Biochemist: Which surface of the target does this antibody Fv cover?

Structural biologist: It covers a patch of helices and loops on a bacterial SUF system NifU family Fe-S cluster assembly protein, where basic side chains lie among hydrophobic ones.

Biochemist: The target sequence is MPLDDLYREVIVDHYNSPRNFGKPEKWDIMVEGKNPVCGDEIAIYLTVKNDVVSECHFEGKGCSISIASASVMTESLIGKSLDEVRVILSDFHQLLRGEVCQRCEQYSDAIAFQGVTKFPVRVKCALLAWKTLEGAIPDGDTHQV

The starting Fv is VH: DVQLQESGPSLVKPSQTLSLTCSVTGDSITSMAWSWIRKFPGNRLEYMGYVDDEGRTYYNPSLKSRISITRDTSKNQYYLDLNSVTTEDTATYYCANLPLDYWGQGTLVTVSA VL: DIVLTQSPATLSVTPGNSVSLSCRASQSIINDLHWYQQKSHESPRLLIKFASTRESGIPSRFSGSGSGTDFTLSINSVETEDFGMYFCQQSLEFPLTFGGGTKLEIK

Structure prediction before any mutation:
């Protein structure tokens, strides 16, 4: 299947059947973001238990790309430690800059979003949820090897 | 509260360069992306291209090497140059932001010998 | 390029009646379809973004629906200030493209 067809199929799927869509009754972390270029708006809700994301929900209004990207993000983050979340967020940035991301095949349908790089104005749409959450996750003390 | 105003000549001769200015008030041009659109006689709209918030430019392939969009952040203005015009470039030219929710009033440019 | 086909080209209506305007895309644009109104001697005005979201300040008699390739702008109880041209526009792919327009005129 051509990459453009896979990219569109992923967007159609996640737009029409968004995963973890809707405001939950309870959360530990909530953050909102807006894309000033496209006018997209998004809110992300996390529940964290023992340093692990146990729930990740989102709401949003905007283009299909931003909604679908947020849906993929929620699937990629559930079950991950906060240190792992930071890696996942950084990896998606690399993917959308056109860099090789060996781990991105593991993050739900995230690899398909590489197709957005053909539309530079839409890259910000695809990044909205991920950048919004990146700004809300505190830097942890980690020992990198 | 963003306002846009086109300015430039209303008559251009074939083979010359059509040059237009868009003056922006109410916000800095570095806060958004900015477009040029034209409407031909008969109500056909064509998206010409844009300059993004970092100054990078993107052009409709139909205009290829004929189009140039530039900006001057100190004057809060951005510009259209369309080279080698023909009578088929006669249109009303609009400046607008991206995603096209603020528009200028438009300026009619006639290309005639 | 994605082609947007609007129909009808002209729609004549008596004020107070309701109308629907059609926009069809040559390939799926999901919900990345926007509607504009342009009156004589004015610039386009954004009415509906992302198929169904009304722009701030737009009267509730305007609504949008559809997804994929088939989209509709509905105007309930048309008022005299509503006459003019209506365009759809897609933002899924560059270059951005517009439909050919529907002229709404008084019957």
């Amino acid at each position: 299947m051509p990459l453009d067809d896979l990219y569109r199929e992923v967007i159609v799927d996640h737009y029409n059947s968004p995963r973890n869509f809707g405001k939950p009754e309870k959360w530990d972390i909530m953050v909102e973001g807006k894309n000033p270029v496209c006018g997209d708006e998004i809110a992300i809700y996390l529940t964290v238990k023992n340093d692990v994301v146990s729930e990740c929900h989102f709401e949003g209004k905007g283009c299909s790309i931003s909604i679908a990207s947020a849906s993929v993000m929620t699937e990629s983050l559930i079950g991950k430690s906060l240190d792992e979340v930071r890696v996942i967020l950084s990896d998606f940035h690399q993917l959308l800059r056109g860099e090789v991301c060996q781990r991105c095949e593991q993050y739900s349908d995230a690899i398909a979003f590489q197709g957005v790089t053909k539309f530079p104005v839409r890259v910000k749409c695809a990044l909205l949820a991920w950048k919004t959450l990146e700004g809300a996750i505190p830097d942890g003390d980690t020992h990198q090897v | 509260d963003v306002q846009l105003q086109e300015s430039g000549p209303s008559l251009v001769k074939p083979s010359q360069t059509l040059s237009l200015t868009c003056s922006v008030t109410g916000d800095s041009i570095t806060s958004m992306a900015w477009s040029w659109i034209r409407k031909f006689p008969g109500n056909r709209l064509e998206y010409m291209g844009y300059v993004d918030d970092e100054g990078r430019t993107y052009y409709n392939p139909s205009l290829k090497s004929r189009i140039s969009i530039t900006r001057d952040t100190s004057k809060n203005q951005y510009y259209l140059d369309l080279n080698s015009v023909t009578t088929e470039d006669t249109a009303t030219y609009y400046c607008a932001n991206l995603p096209l929710d603020y528009w200028g009033q438009g300026t009619l440019v006639t290309v005639s010998a | 390029d994605i082609v947007l086909t609007q129909s009808p080209a002209t729609l004549s209506v008596t004020p107070g009646n309701s109308v629907s305007l059609s926009c069809r895309a040559s390939q799926s644009i999901i919900n990345d379809l926007h509607w504009y109104q342009q009156k004589s001697h004015e610039s386009p005005r954004l009415l509906i973004k992302f198929a169904s979201t009304r722009e701030s300040g737009i009267p509730s008699r305007f609504s949008g629906s559809g997804s994929g390739t088939d989209f509709t702008l509905s105007i309930n109880s048309v008022e005299t200030e509503d006459f003019g041209m209506y365009f759809c526009q897609q933002s899924l792919e560059f270059p951005l493209t517009f439909g050919g327009g529907t002229k709404l005129e008084i019957k």

How should I read the results?

Structural biologist: Structures and outcomes alike are computed, not measured. Numbering is sequential along each chain. Antibody residues carry VH or VL, and the rest are the target's.

Biochemist: The first candidate is VL Q27->D + VL F94->D. What happens?

Structural biologist: Computed binding goes up sharply. VL Q27 in CDR-L1 only grazes R8, and VL F94 in CDR-L3 only grazes F119. The aspartates form salt bridges with R8 and R122 respectively, although VL D32 loses its own to R122. Charge pairing probably helps, but the credit cannot be divided. Both enter the parent sequence.

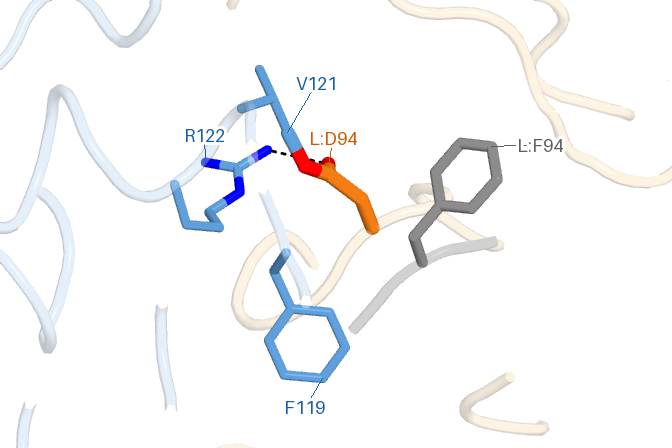
VL F94->D, old side chain gray and new orange, with target F119, V121 and R122 in blue. Each close-up shows one of several predicted models, with close polar atoms joined by dashes; only those that persist from model to model count as bonds in the text.

Biochemist: What about VH D52->Y, in CDR-H2?

Structural biologist: It is predicted to be neutral. A salt bridge with K124 gives way to packing on P120, apparently an even trade, so the parent sequence stands.

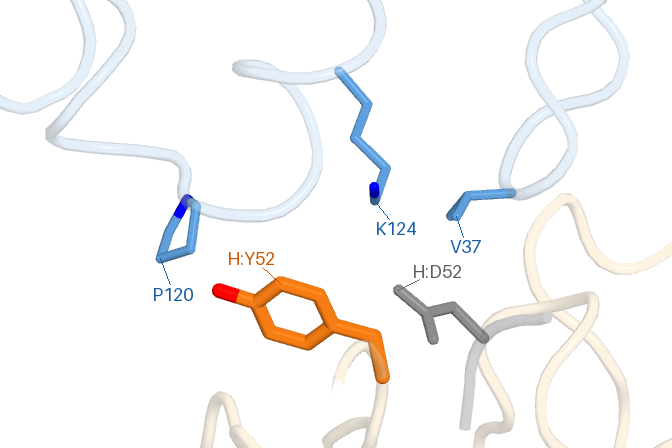
VH D52->Y with target V37, P120 and K124.

Biochemist: And VH D52->I?

Structural biologist: Computed binding goes up, and the mutation is kept. Isoleucine packs on V121, while VH E54 takes over the salt bridge with K124 and VH Y50 hydrogen-bonds to the V121 backbone. A compact hydrophobic residue may suit this spot better than a large ring or a charge.

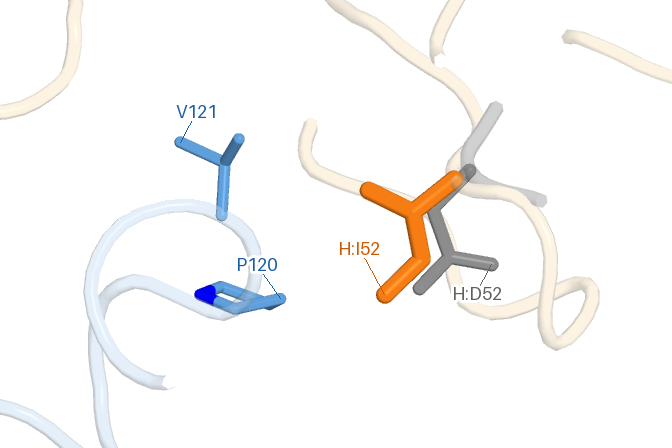
VH D52->I near target P120 and V121, with the old binder laid onto the new pose.

Biochemist: What does VL E93->D do in CDR-L3?

Structural biologist: Computed binding is about level, and it is not adopted. The shorter acid stops packing on F119 but still pairs with R8, suggesting that either length serves.

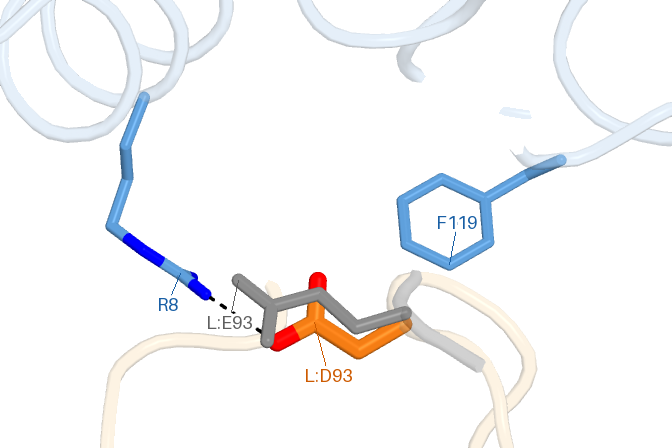
VL E93->D with target R8 and F119.

Biochemist: How does VH Y58->K + VH L98->P fare?

Structural biologist: The pair is computed to be unfavorable and is dropped. Lysine swaps a faint touch on P120 for a hydrogen bond to the K118 backbone. In CDR-H3, proline gives up leucine's packing on V37 and V121. VH L100 moves onto V37 and C38, but perhaps cannot make up for that.

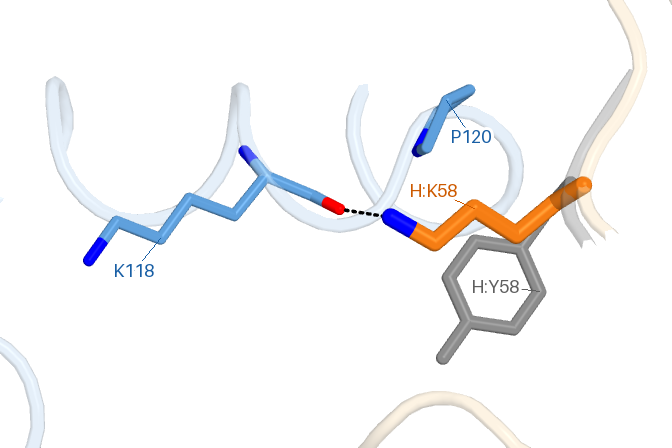
VH Y58->K with target K118 and P120.

Biochemist: Suppose we revert with VH I52->D + VL D27->Q?

Structural biologist: Computed binding goes down, so the parent sequence stays. VH 52 loses its packing on V121 and hardly reaches K124, while VL 27 loses its salt bridge with R8. Either loss could contribute.

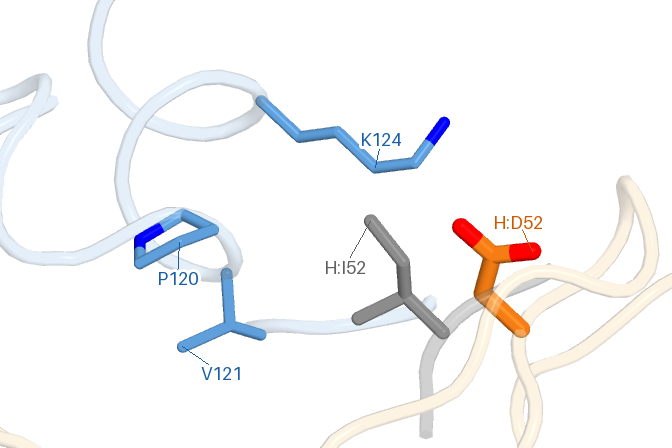
VH I52->D with target P120, V121 and K124.

Biochemist: What comes of VL F50->T, in CDR-L2?

Structural biologist: It is predicted to be deleterious and is set aside. The ring lies against G62 and C63, whereas threonine just brushes G62. Glycine leaves backbone exposed, which a broad, flat side chain probably covers better.

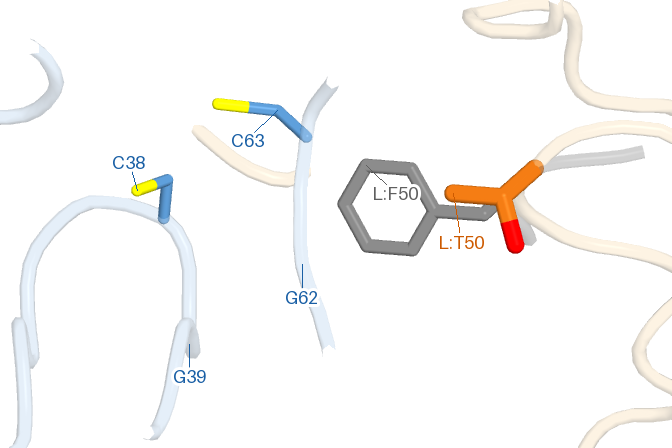
VL F50->T with target C38, G39, G62 and C63.

Biochemist: And VH A33->V + VL L96->F?

Structural biologist: Together they are computed to be unfavorable, and neither is kept. Valine in CDR-H1 adds V121 to alanine's contact with V37, and phenylalanine packs on R122, which leucine scarcely meets. VL D32 stops packing on S64, so crowding is possible, but the contacts give no clear explanation.

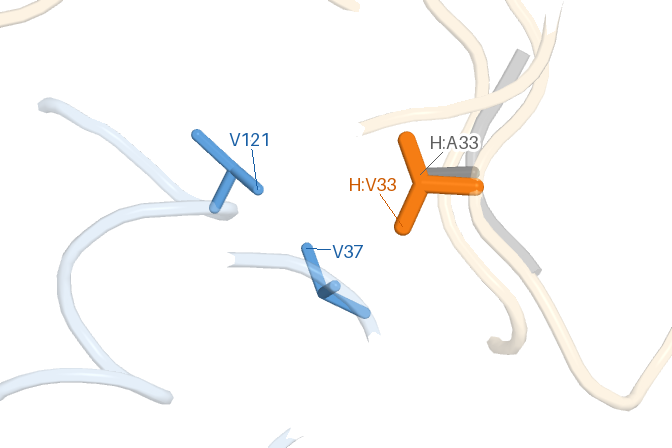
VH A33->V with target V37 and V121.

Biochemist: What is the effect of VL N31->H, in CDR-L1?

Structural biologist: It is predicted to be beneficial and joins the parent sequence. Like asparagine, histidine packs on Y15 and hydrogen-bonds to it. It also packs on S64 and hydrogen-bonds to the G62 backbone. A polar ring seems to fill this site more fully.

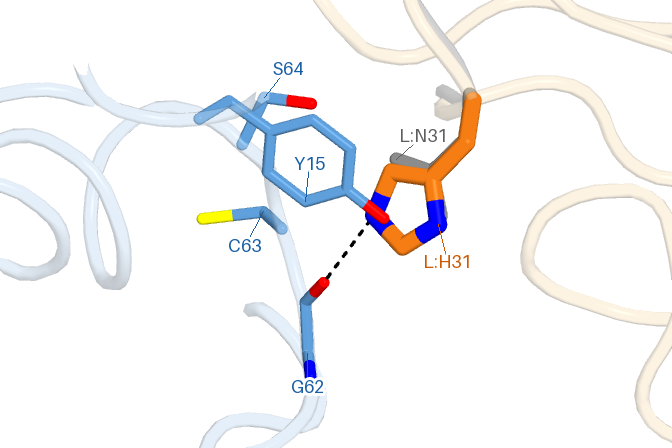
VL N31->H with target Y15, G62, C63 and S64.

Biochemist: How about VL D94->I?

Structural biologist: Computed binding goes down steeply, so aspartate stays. Isoleucine still packs on F119 but loses the packing and salt bridge with R122, and VH contacts with V37 and P120 also disappear. The charge here appears to matter more than hydrophobic bulk.

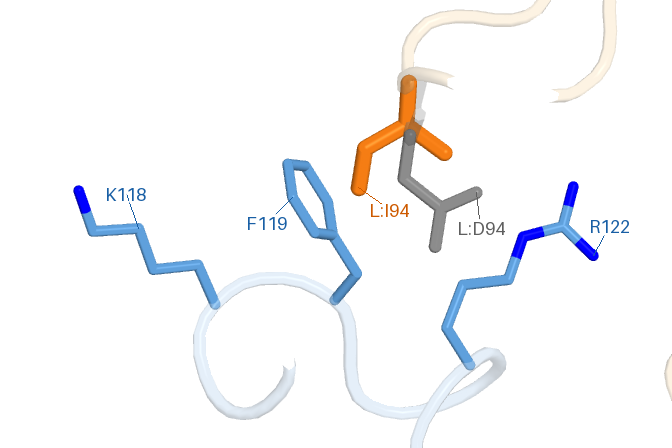
VL D94->I with target K118, F119 and R122.

Biochemist: Where does VL F50->G + VL S91->H lead?

Structural biologist: The combination is predicted to be deleterious and is discarded. Glycine leaves G62 and C63 without the ring, while histidine preserves serine's backbone hydrogen bond to R122. The missing ring is a plausible cause, given the threonine result, though histidine may contribute.

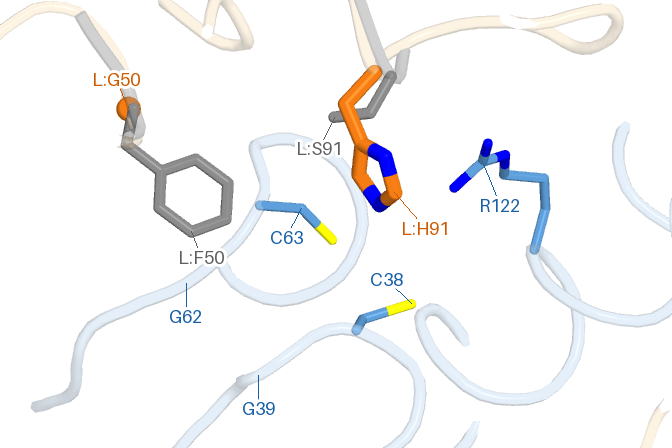
VL F50->G + VL S91->H with target C38, G39, G62, C63 and R122.

Biochemist: What happens with VL D32->E, in CDR-L1?

Structural biologist: It is computed to be strongly unfavorable and is not kept. Both acids pack on C63 and S64 and hydrogen-bond to the S64 side chain and backbone, so their own contacts do not explain it. VH I52 leaves K124 and VL L92 leaves I65, hinting that the extra length displaces the Fv.

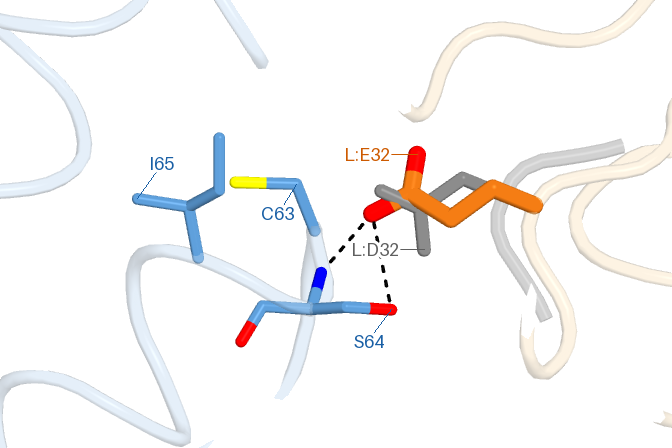
VL D32->E with target C63, S64 and I65.

Biochemist: And VH R56->Y + VH L98->M?

Structural biologist: The pair is predicted to be neutral, leaving the parent sequence unchanged. Tyrosine in CDR-H2 touches P120 more lightly than arginine does, and methionine holds V121 but not V37. These positions seem to allow some latitude.

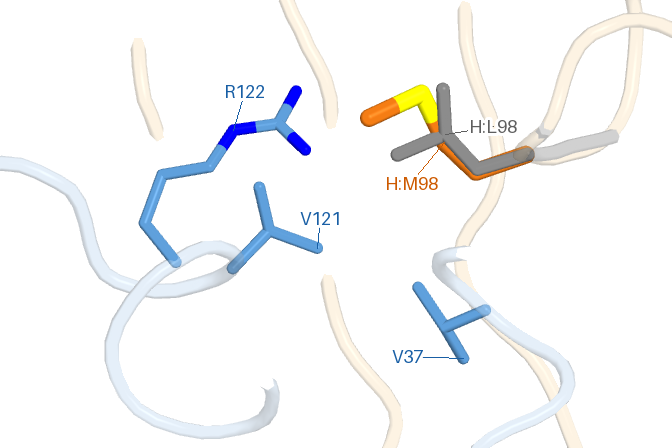
VH L98->M with target V37, V121 and R122.

Biochemist: What does VL D32->S give?

Structural biologist: Computed binding goes down a long way, and aspartate remains. Serine hardly reaches S64, losing the hydrogen bonds and the packing on C63, and VH contacts with V37, V121 and K124 fall away. With glutamate also disfavored, the site seems to need aspartate's particular reach.

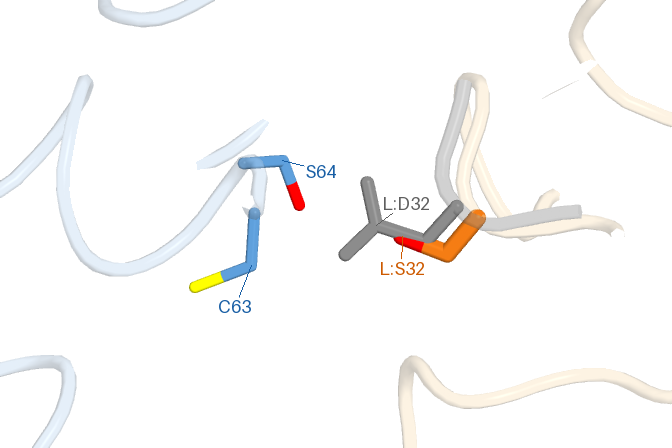
VL D32->S with target C63 and S64.

Biochemist: How does VL S28->V compare?

Structural biologist: Computed binding is essentially unchanged, and serine stays. Its backbone hydrogen bond to R8 is replaced by glancing contact with R8 and V12, so that bond looks dispensable.

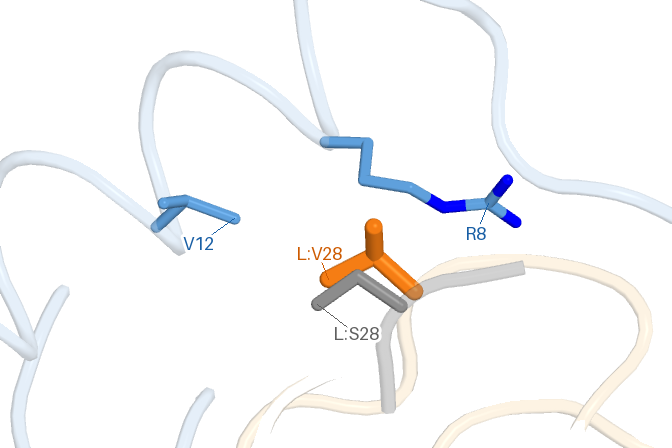
VL S28->V with target R8 and V12.

Biochemist: What about VH D53->S + VH P99->A?

Structural biologist: They are computed to be unfavorable and are left out. Serine cannot keep the CDR-H2 salt bridge with K124, and alanine retains little of proline's CDR-H3 packing on V37. Either or both may be responsible.

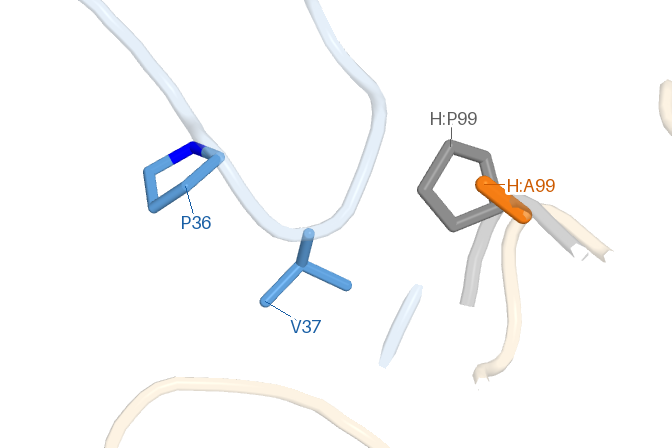
VH P99->A with target P36 and V37.

Biochemist: And VH D53->Q + VL D32->Y?

Structural biologist: The pair is predicted to be severely deleterious and is rejected. It removes the acids that engage K124 and S64, but the predicted pose is too uncertain to assign new contacts. Tyrosine may be too bulky for the sensitive VL 32 site, though neither mutation is isolated.

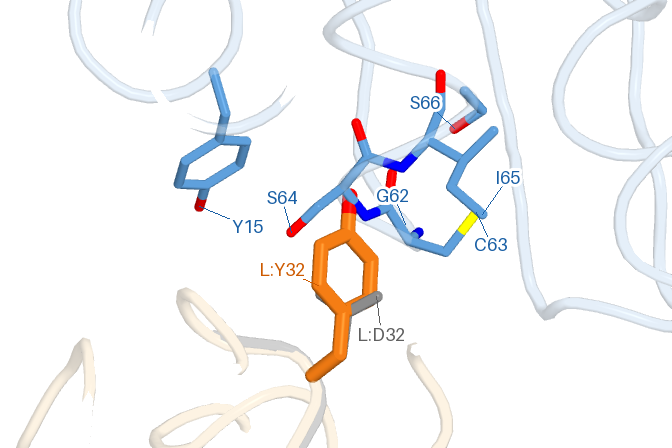
VL D32->Y, laid onto the earlier design's pose, with target Y15, G62, C63, S64, I65 and S66.

Biochemist: Which design comes out best overall?

Structural biologist: It carries VH D52->I + VL Q27->D + VL N31->H + VL F94->D. Its computed binding is far above the starting Fv's, and its interface is predicted with confidence.

Its sequence is VH: DVQLQESGPSLVKPSQTLSLTCSVTGDSITSMAWSWIRKFPGNRLEYMGYVIDEGRTYYNPSLKSRISITRDTSKNQYYLDLNSVTTEDTATYYCANLPLDYWGQGTLVTVSA VL: DIVLTQSPATLSVTPGNSVSLSCRASDSIIHDLHWYQQKSHESPRLLIKFASTRESGIPSRFSGSGSGTDFTLSINSVETEDFGMYFCQQSLEDPLTFGGGTKLEIK

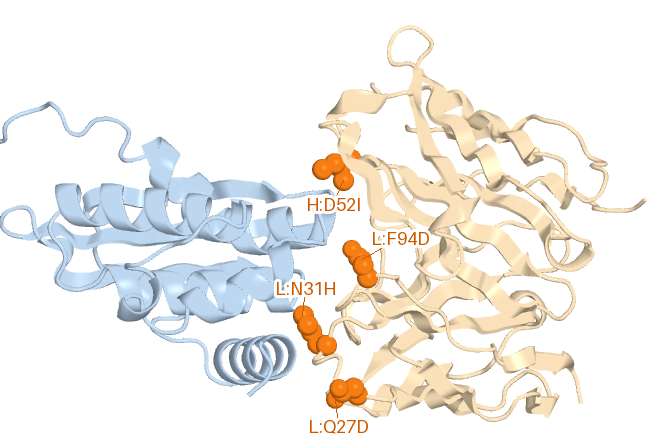
The final complex, target pale blue and binder pale orange, with side chains that differ from the start as orange spheres.

Biochemist: So what does this target want from a binder?

Structural biologist: The predictions favor acids facing its basic residues: VL D94 at R122, VL D27 and either acid at VL 93 near R8, and VH D53 and VH E54 at K124, though only VL 94 is shown to matter on its own. Around Y15 and G62 to S64, they favor a close fit, with aspartate at VL 32, a polar ring at VL 31 and an aromatic ring at VL 50. The patch of V37, P120 and V121 suits hydrophobic side chains, notably VH I52, probably supported by VH L98 and VH P99. They argue against lengthening or shortening VL D32, making VL 94 hydrophobic, shrinking VL F50, or assuming that added bulk and contact will help.